# Fitting a nanobody to a haloarchaeal acetyltransferase

A surface that mixes acids, bases and nonpolar side chains poses a problem of placement: a charge that attracts one residue may repel its neighbor, and a ring that covers a greasy patch may also strip water from a polar group. This GNAT family acetyltransferase from Halobacteria presented such a site to a 113-residue nanobody.

Target sequence: MDIEVRPAASPTEFRAALVVNRAAWRDAYAGILPDERLDAMTIPDGVELQERYDRATADGRSLLVAVDREPGAVVGFADALWTDDRKAFCERDDAELRAIYVDPDAQGSGVGTALLEAVIERAPSEFDRLVLETFTENRAARAFYEARGFERVGASAFEVDGKSYPTAVYARSV

Starting binder sequence: DVQLVESGGGLVQPGGSLRLSCAASESINDNYAMAWYRQGPGEQRELVAVIIGYELSSYADSVKGRFTISRDNAKNMVYLLMSNLRPEDTAVYYCNRDGGTPWGQGTQVTVSS

Predicted structure:
């Protein structure tokens, strides 16, 4: 697979990233999160897509796509931010990795690593750590981050359908 | 613990548009699925729209293509943009952490000629 990692260039590419997001959620969280919520997801279009794209690409954010050059498809994305709406576990000098997802059909091809390395390379130099959370039950994600220098530094939770699902907070120096 | 306050309802003609707002008393973020529900006269409260995780959403069949849920975590806001409104959309609309918080007072939407 011949991939290029770069900033998203259009709402169309952002929409493709959201399609990857949906596929990755259905794959990774089956049996963890409620099936009804996973099965019912749709992707925004029109004005709403444009507004979400504008927020995702605003100052203080990094929205990267991984593009398979042949056929030119988005196969992964990452969203990182250092704005004041970072999650409460972030410290002043932290950048937050808000999302990193790879199309299930492209997993095991180094796309996730390429996205993570690009996030780290592009983060402003004044930030000391990259911080994220992942479900405690998502062993594959935890192994991925631990192998790449992240350490568990805390805990949080994700809430859906009236239930709370534990997450682990990870940090790495950058 | 979070308090959610709905606003933006009103009287509107069929075919019209309204934007509902939901202000959260505490920081909301992608860790909270956020939802709009509605309850018509003499009816049970029904799920209208949910936004979950990173920018993914779903809708009741009766509102697909007409309603859009969105969130602005920096402002602690959730929105429901309603267009091409019909009389059957008349209801009290409620914002909630996907059934995980006490119900607020809601905001009334009335679609009438």
């Amino acid at each position: 697979m011949d991939i290029e990692v770069r900033p998203a260039a259009s709402p169309t590419e952002f929409r493709a990233a959201l399609v990857v997001n949906r596929a990755a959620w259905r794959d990774a969280y089956a049996g963890i999160l409620p099936d009804e919520r996973l099965d019912a997801m749709t992707i925004p279009d029109g004005v709403e897509l444009q507004e979400r794209y504008d927020r995702a690409t605003a100052d203080g954010r990094s929205l990267l796509v991984a593009v398979d050059r042949e056929p030119g498809a988005v196969v992964g994305f990452a969203d990182a931010l250092w704005t004041d709406d970072r999650k409460a576990f972030c410290e002043r000098d932290d950048a937050e990795l808000r999302a990193i997802y790879v199309d299930p059909d492209a997993q095991g091809s180094g796309v996730g690593t390429a996205l993570l390395e690009a996030v780290i390379e592009r983060a402003p130099s004044e930030f000391d750590r990259l911080v994220l959370e992942t479900f405690t039950e998502n062993r594959a994600a935890r192994a991925f981050y631990e192998a790449r220098g992240f350490e568990r530094v805390g805990a949080s939770a994700f809430e859906v359908d009236g239930k709370s699902y534990p997450t682990a907070v990870y940090a790495r120096s950058v | 613990d979070v308090q959610l306050v709905e606003s933006g309802g009103g009287l509107v003609q069929p075919g019209g548009s309204l934007r509902l707002s939901c202000a959260a008393s505490e920081s909301i973020n992608d860790n909270y699925a956020m939802a709009w529900y509605r309850q018509g006269p003499g009816e049970q409260r029904e799920l209208v729209a949910v936004i979950i995780g990173y920018e993914l959403s779903s809708y009741a069949d009766s509102v697909k293509g007409r309603f859009t849920i969105s969130r602005d975590n920096a402002k602690n806001m959730v929105y429901l943009l309603m267009s091409n409104l019909r009389p059957e959309d008349t209801a009290v609309y409620y914002c909630n952490r996907d059934g995980g918080t006490p119900w607020g007072q809601g905001t009334q939407v009335t679609v009438s000629s």

All structures and effects on binding were computed, and none was tested by experiment. Each step mutated the best binder so far, called the template.

## Step 1: N29->L

Binder N29, in CDR1, rested against target K87. The predicted affinity conferred by N29->L exceeded that of the starting design, and this variant became the template.

Leucine made no persistent contact. Binder D30 traded its salt bridge to target R98 for packing against K87, and binder A33 reached target F158. The benefit may have come from the loop resettling.

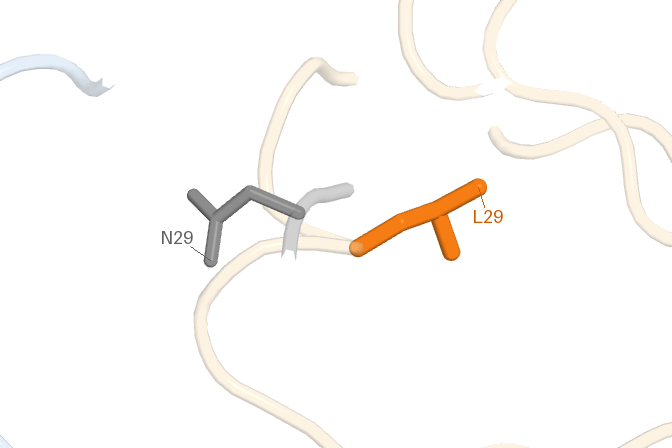
N29->L, with the old binder laid onto the new pose and the old side chain gray and the new orange; target residues, blue in close-ups, were too distant to draw. In every panel, a dashed line is a polar contact in that particular model; the description keeps to bonds found in a majority of the models.

## Step 2: Y32->E

Binder Y32, also in CDR1, lay against E159 on a target strand. Following Y32->E, the modeled complex was far less stable, and tyrosine was kept.

The variant could not be placed reliably on the target. Replacing a ring with a carboxylate beside target E159 plausibly exchanged packing for repulsion.

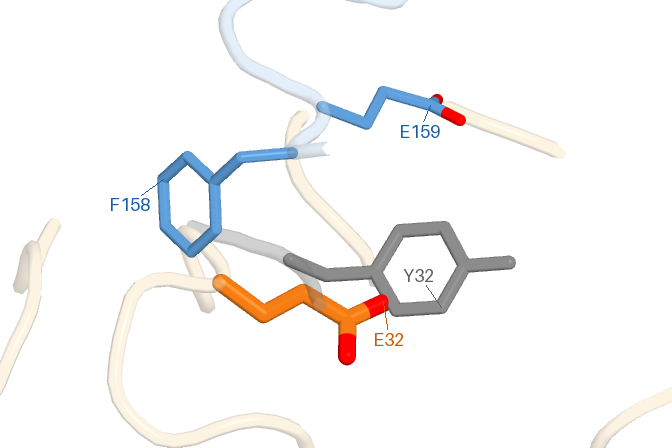
Y32->E, laid onto the earlier pose, beside target F158 and E159.

## Step 3: Y59->R

Binder Y59, in CDR2, only grazed target A40 and T42. With Y59->R swapped in, the nanobody was predicted to bind much like the template, which was retained.

Arginine merely brushed target T42 and found no acidic partner, suggesting that neither side chain contributed much in this pose.

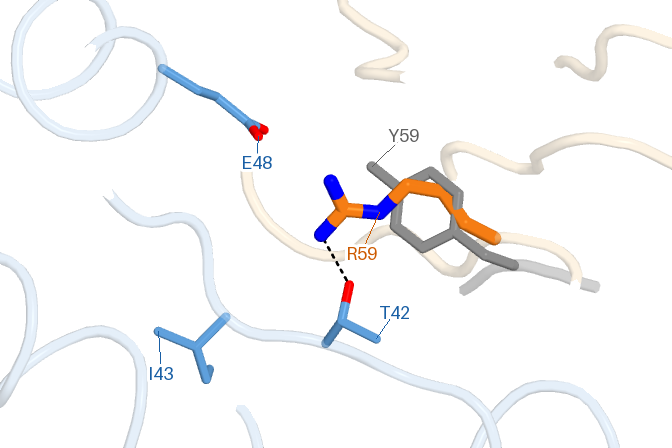
Y59->R near target T42, I43 and E48.

## Step 4: D98->Y

Binder D98, in CDR3, formed a salt bridge with target R37 and hydrogen bonds with the backbone of D161 and G162, despite the nearby negative charge of D161. D98->Y was expected to lower affinity and was dropped.

Tyrosine packed against target R37, V160 and D161, but offered R37 only a hydrogen bond. The extra surface apparently could not replace a compact, charged partner.

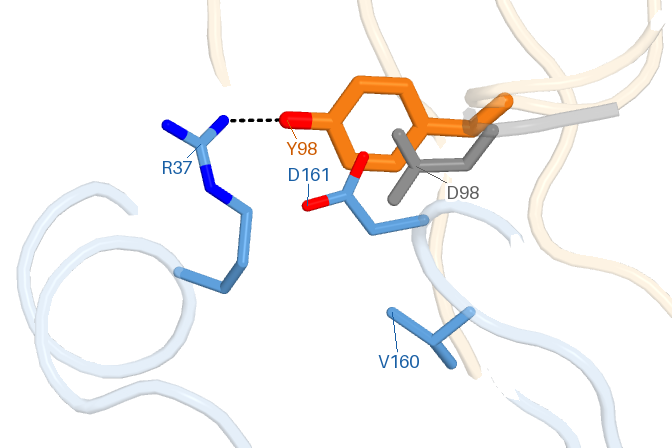
D98->Y among target R37, V160 and D161.

## Step 5: D98->N

D98->N put a neutral amide of similar size in place of the acid between target R37 and D161. The computed affinity trailed that of the template, so aspartate stayed.

Asparagine hydrogen-bonded to target D161 and removed the like-charge pairing, but gave up the salt bridge. Attraction to target R37 seemed to outweigh the repulsion.

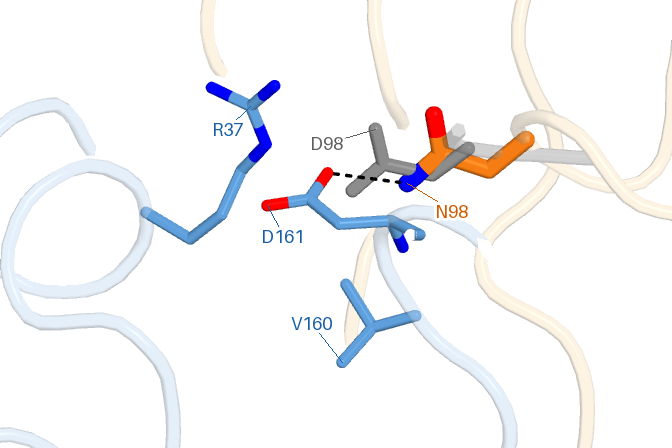
D98->N beside target R37, V160 and D161.

## Step 6: I51->E

Binder I51, in CDR2, scarcely reached R52 on a target helix. Following I51->E, the complex was predicted to be more stable, and the mutation joined L29 in the template.

Glutamate formed a salt bridge with target R52. This pairing probably more than repaid the packing that binder V50 and I52 lost against target R37 and M41.

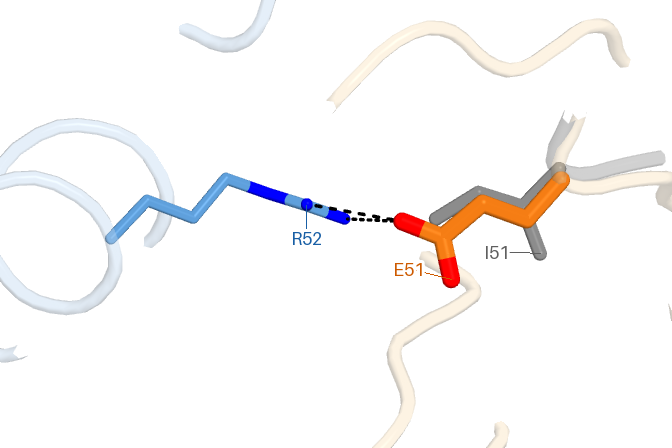
I51->E next to target R52.

## Step 7: S57->D/R97->F

Binder S57, in CDR2, held target T42 through backbone hydrogen bonds, while R97, in CDR3, made a salt bridge with target E159. With S57->D/R97->F, the nanobody ended up a weaker predicted binder, and neither mutation was kept.

D57 preserved the backbone bonds and paired with target R52, but binder E51 lost its own bridge to that arginine. F97 had no lasting contact. One ion pair seemed to have been relocated and another forfeited, although the two effects were not separated.

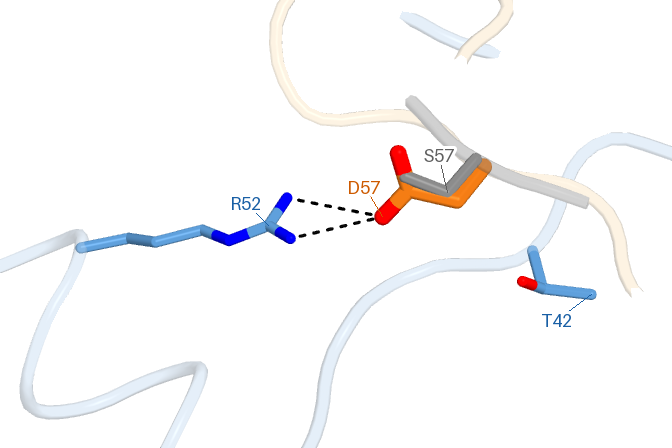
S57->D with target T42 and R52.

## Step 8: D98->E

D98->E lengthened the binder acid that paired with target R37 by one methylene group. It was expected to lower affinity, and the template stood.

Glutamate kept the salt bridge, so charge alone was insufficient. A bond between its backbone and that of target D161 disappeared, as did the contact of binder A33 with target V160. The longer chain may have fitted less comfortably.

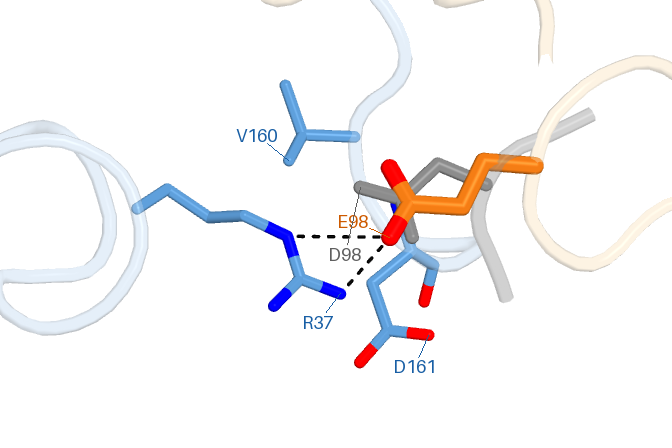
D98->E among target R37, V160 and D161.

## Step 9: G53->L/Y54->L

In CDR2, binder G53 skimmed target W25, while Y54 nestled among target L18, N21, F77, D79, R98 and A99. The modeled affinity conferred by G53->L/Y54->L trailed that of the template, and the pair was discarded.

L53 gained packing against target W25 and F158, but L54 touched only W25. Losing the tyrosine's broad contacts, including a hydrogen bond to target D79, may have outweighed any gain next door.

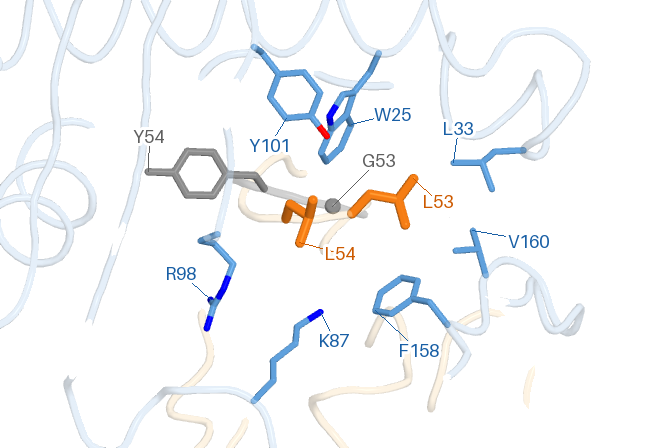
G53->L/Y54->L with target residues including W25, R98 and F158.

## Step 10: E51->I/D98->E

Binder E51 and D98 formed salt bridges with target R52 and R37, respectively. Following E51->I/D98->E, the computed complex was far less stable, and the template was unchanged.

E98 still paired with target R37, whereas I51 hardly met target R52. The decline was larger than for D98->E alone, supporting the value of the acid at binder position 51 in this template.

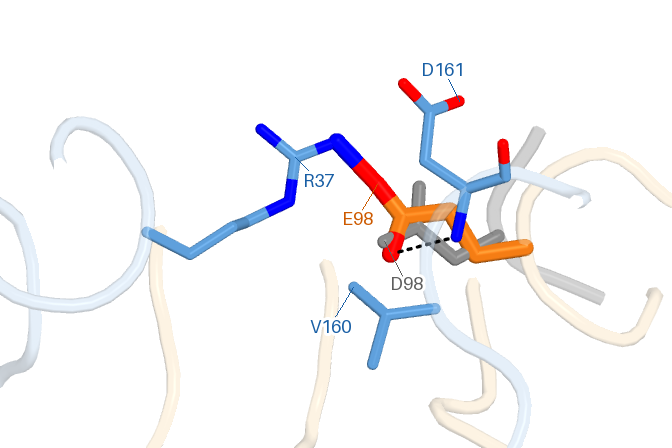
D98->E in the double mutant, with target R37, V160 and D161.

## Step 11: G53->Y/S57->I

Binder G53 made only glancing contact with target W25, and S57 bonded to target T42 through its backbone. With G53->Y/S57->I swapped in, the nanobody became a stronger predicted binder, and both mutations entered the template.

Y53 packed against target W25 and F158 and hydrogen-bonded to K87 and E133, a setting suited to a ring with a polar tip. I57 retained the backbone bonds and leaned on target R52, which lost its salt bridge to binder E51. Better packing probably explained the gain, but neither mutation could be credited alone.

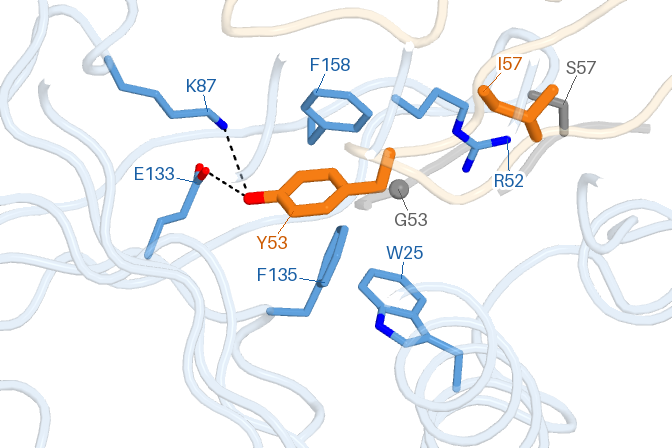
G53->Y/S57->I with target W25, R52, K87, E133, F135 and F158.

## Step 12: I57->Y/G99->T

Binder I57 contacted target T42 and R52, while G99, in CDR3, lay at the fringe of target D161 and G162. I57->Y/G99->T was expected to reduce affinity and was not adopted.

Y57 kept the same partners, and T99 added packing on target D161 and a hydrogen bond to the G162 backbone. Binder Y59 lost its packing against target E48, but the contacts did not clearly explain the decline.

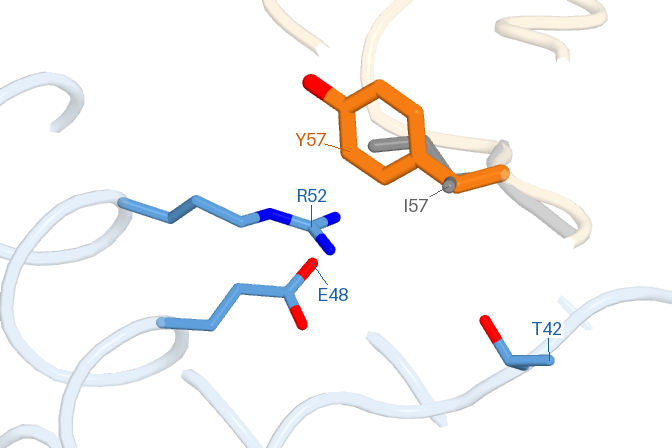
I57->Y near target T42, E48 and R52.

## Step 13: D98->W

Binder D98 still linked target R37 with the backbone around D161. The predicted affinity conferred by D98->W fell far below that of the template, and aspartate remained.

Tryptophan covered target R37, V160 and D161 without a salt bridge, and binder Y53 lost its hydrogen bond to target E133. The bulky ring may have compounded the missing charge by shifting the interface.

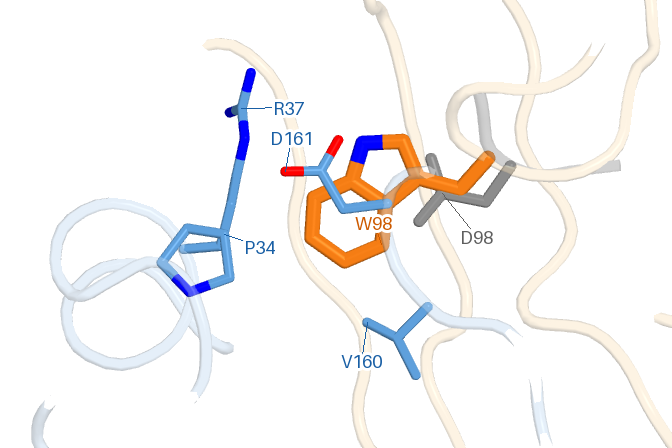
D98->W among target P34, R37, V160 and D161.

## Step 14: Y54->M

In this template, binder Y54 rested on target K87 and R98. Following Y54->M, the modeled complex was much less stable, so the mutation was rejected.

Methionine lost both contacts and made only a hydrogen bond from its backbone to target R52. Binder Y53 again lost its bond to target E133, suggesting that Y54 helped to position its neighbor.

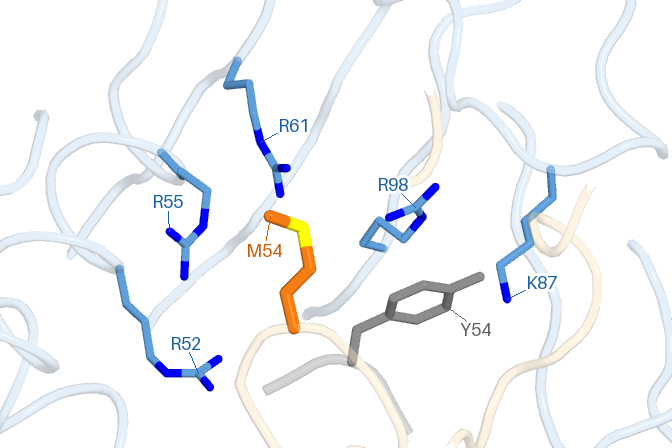
Y54->M with target R52, R55, R61, K87 and R98.

## Step 15: Y32->W/D98->H

Binder Y32 lay against target E159, and D98 paired with target R37. With Y32->W/D98->H, the nanobody ended up a weaker binder in the prediction, and the template was retained.

W32 preserved the packing, while H98 touched target R37 and D161 without forming a salt bridge. Loss of aspartate was the likelier cause, given the earlier single mutations, although a cost from W32 could not be excluded.

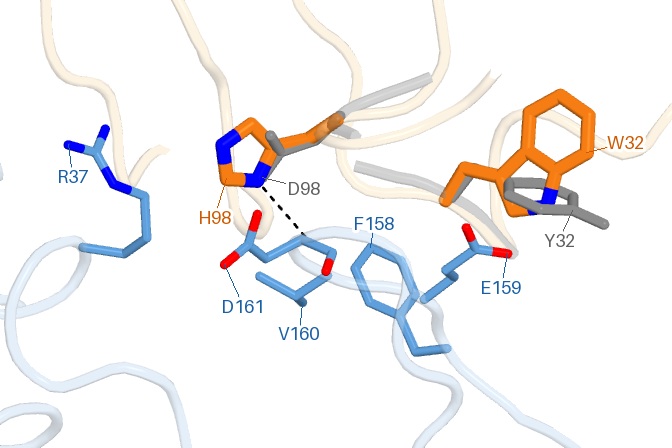
Y32->W/D98->H with target R37 and F158 through D161.

## Step 16: N31->H/I52->P

Binder N31, in CDR1, hydrogen-bonded along the target strand at S156, A157 and E159, while I52, in CDR2, packed against target R37 and V160. N31->H/I52->P was expected to lower affinity sharply and was set aside.

Neither new residue held a steady contact. Histidine may have fitted the strand poorly, and proline may have distorted CDR2, but their shares of the loss were unresolved.

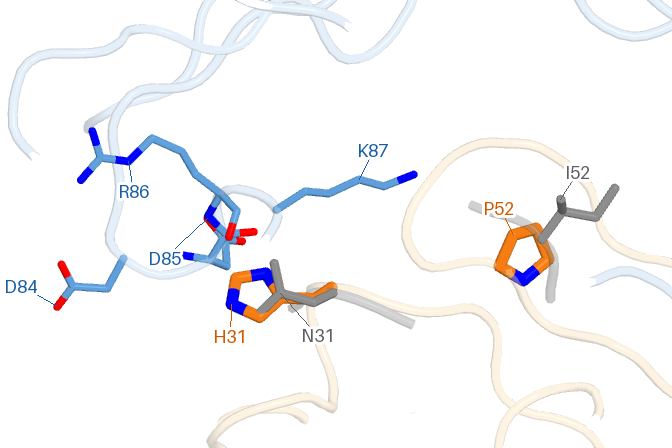
N31->H/I52->P, with the old binder laid onto the new pose, near target D84, D85, R86 and K87.

## Step 17: Y54->W/R97->N

Binder Y54 contacted target K87 and R98, and binder R97 paired with target E159. The computed affinity conferred by Y54->W/R97->N lagged far behind that of the template, and neither mutation was kept.

W54 packed against target R98 and A99, while N97 scarcely reached target E159. Binder N31 also lost its bonds to target S156 and A157. The missing ion pair and loosened strand contacts probably both contributed.

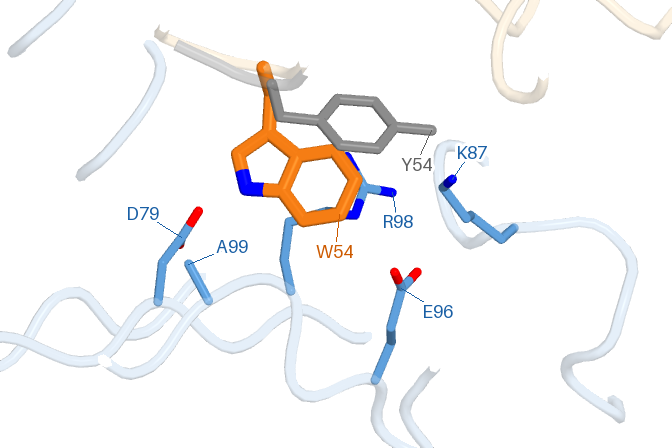
Y54->W among target D79, K87, E96, R98 and A99.

## What this target wants from a binder

The best design emerged from step 11, carried N29->L/I51->E/G53->Y/S57->I, and was predicted to bind far better than the starting nanobody.

Final binder sequence: DVQLVESGGGLVQPGGSLRLSCAASESILDNYAMAWYRQGPGEQRELVAVEIYYELISYADSVKGRFTISRDNAKNMVYLLMSNLRPEDTAVYYCNRDGGTPWGQGTQVTVSS

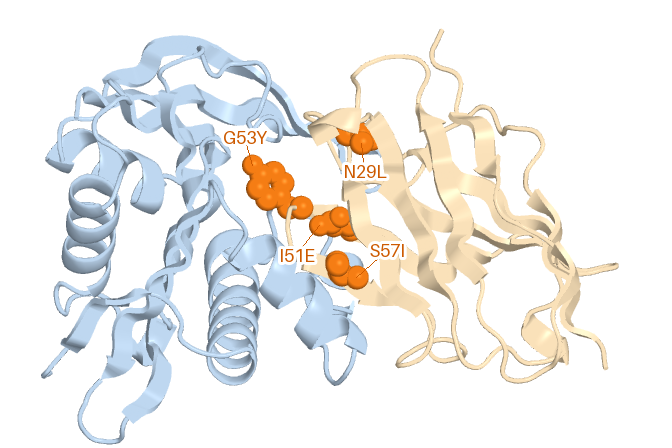
The final complex, with the target pale blue, the binder pale orange and side chains that differed from the start as orange spheres.

Along the target stretch from S156 to G162, the predictions favored a small hydrogen-bonding amide at binder position 31, an aromatic ring at 32, arginine at 97 to pair with target E159, and aspartate at 98 to reach across to target R37. The case for aspartate was the clearest, since even glutamate and asparagine fell short.

In CDR2, they favored tyrosine at 54, together with the combination of tyrosine at 53 against target W25 and F158 and isoleucine at 57 against target R52. Glutamate at binder position 51 helped when introduced, although its salt bridge did not persist, and leucine at 29 appeared to act indirectly.

The predictions disfavored an acid at binder position 32, any tested replacement of Y54 or D98, and the paired mutations that removed R97 or N31 and I52. Added bulk appeared useful where it filled space while preserving the charge pairs with target R37 and E159, but extra contacts alone did not ensure better predicted binding.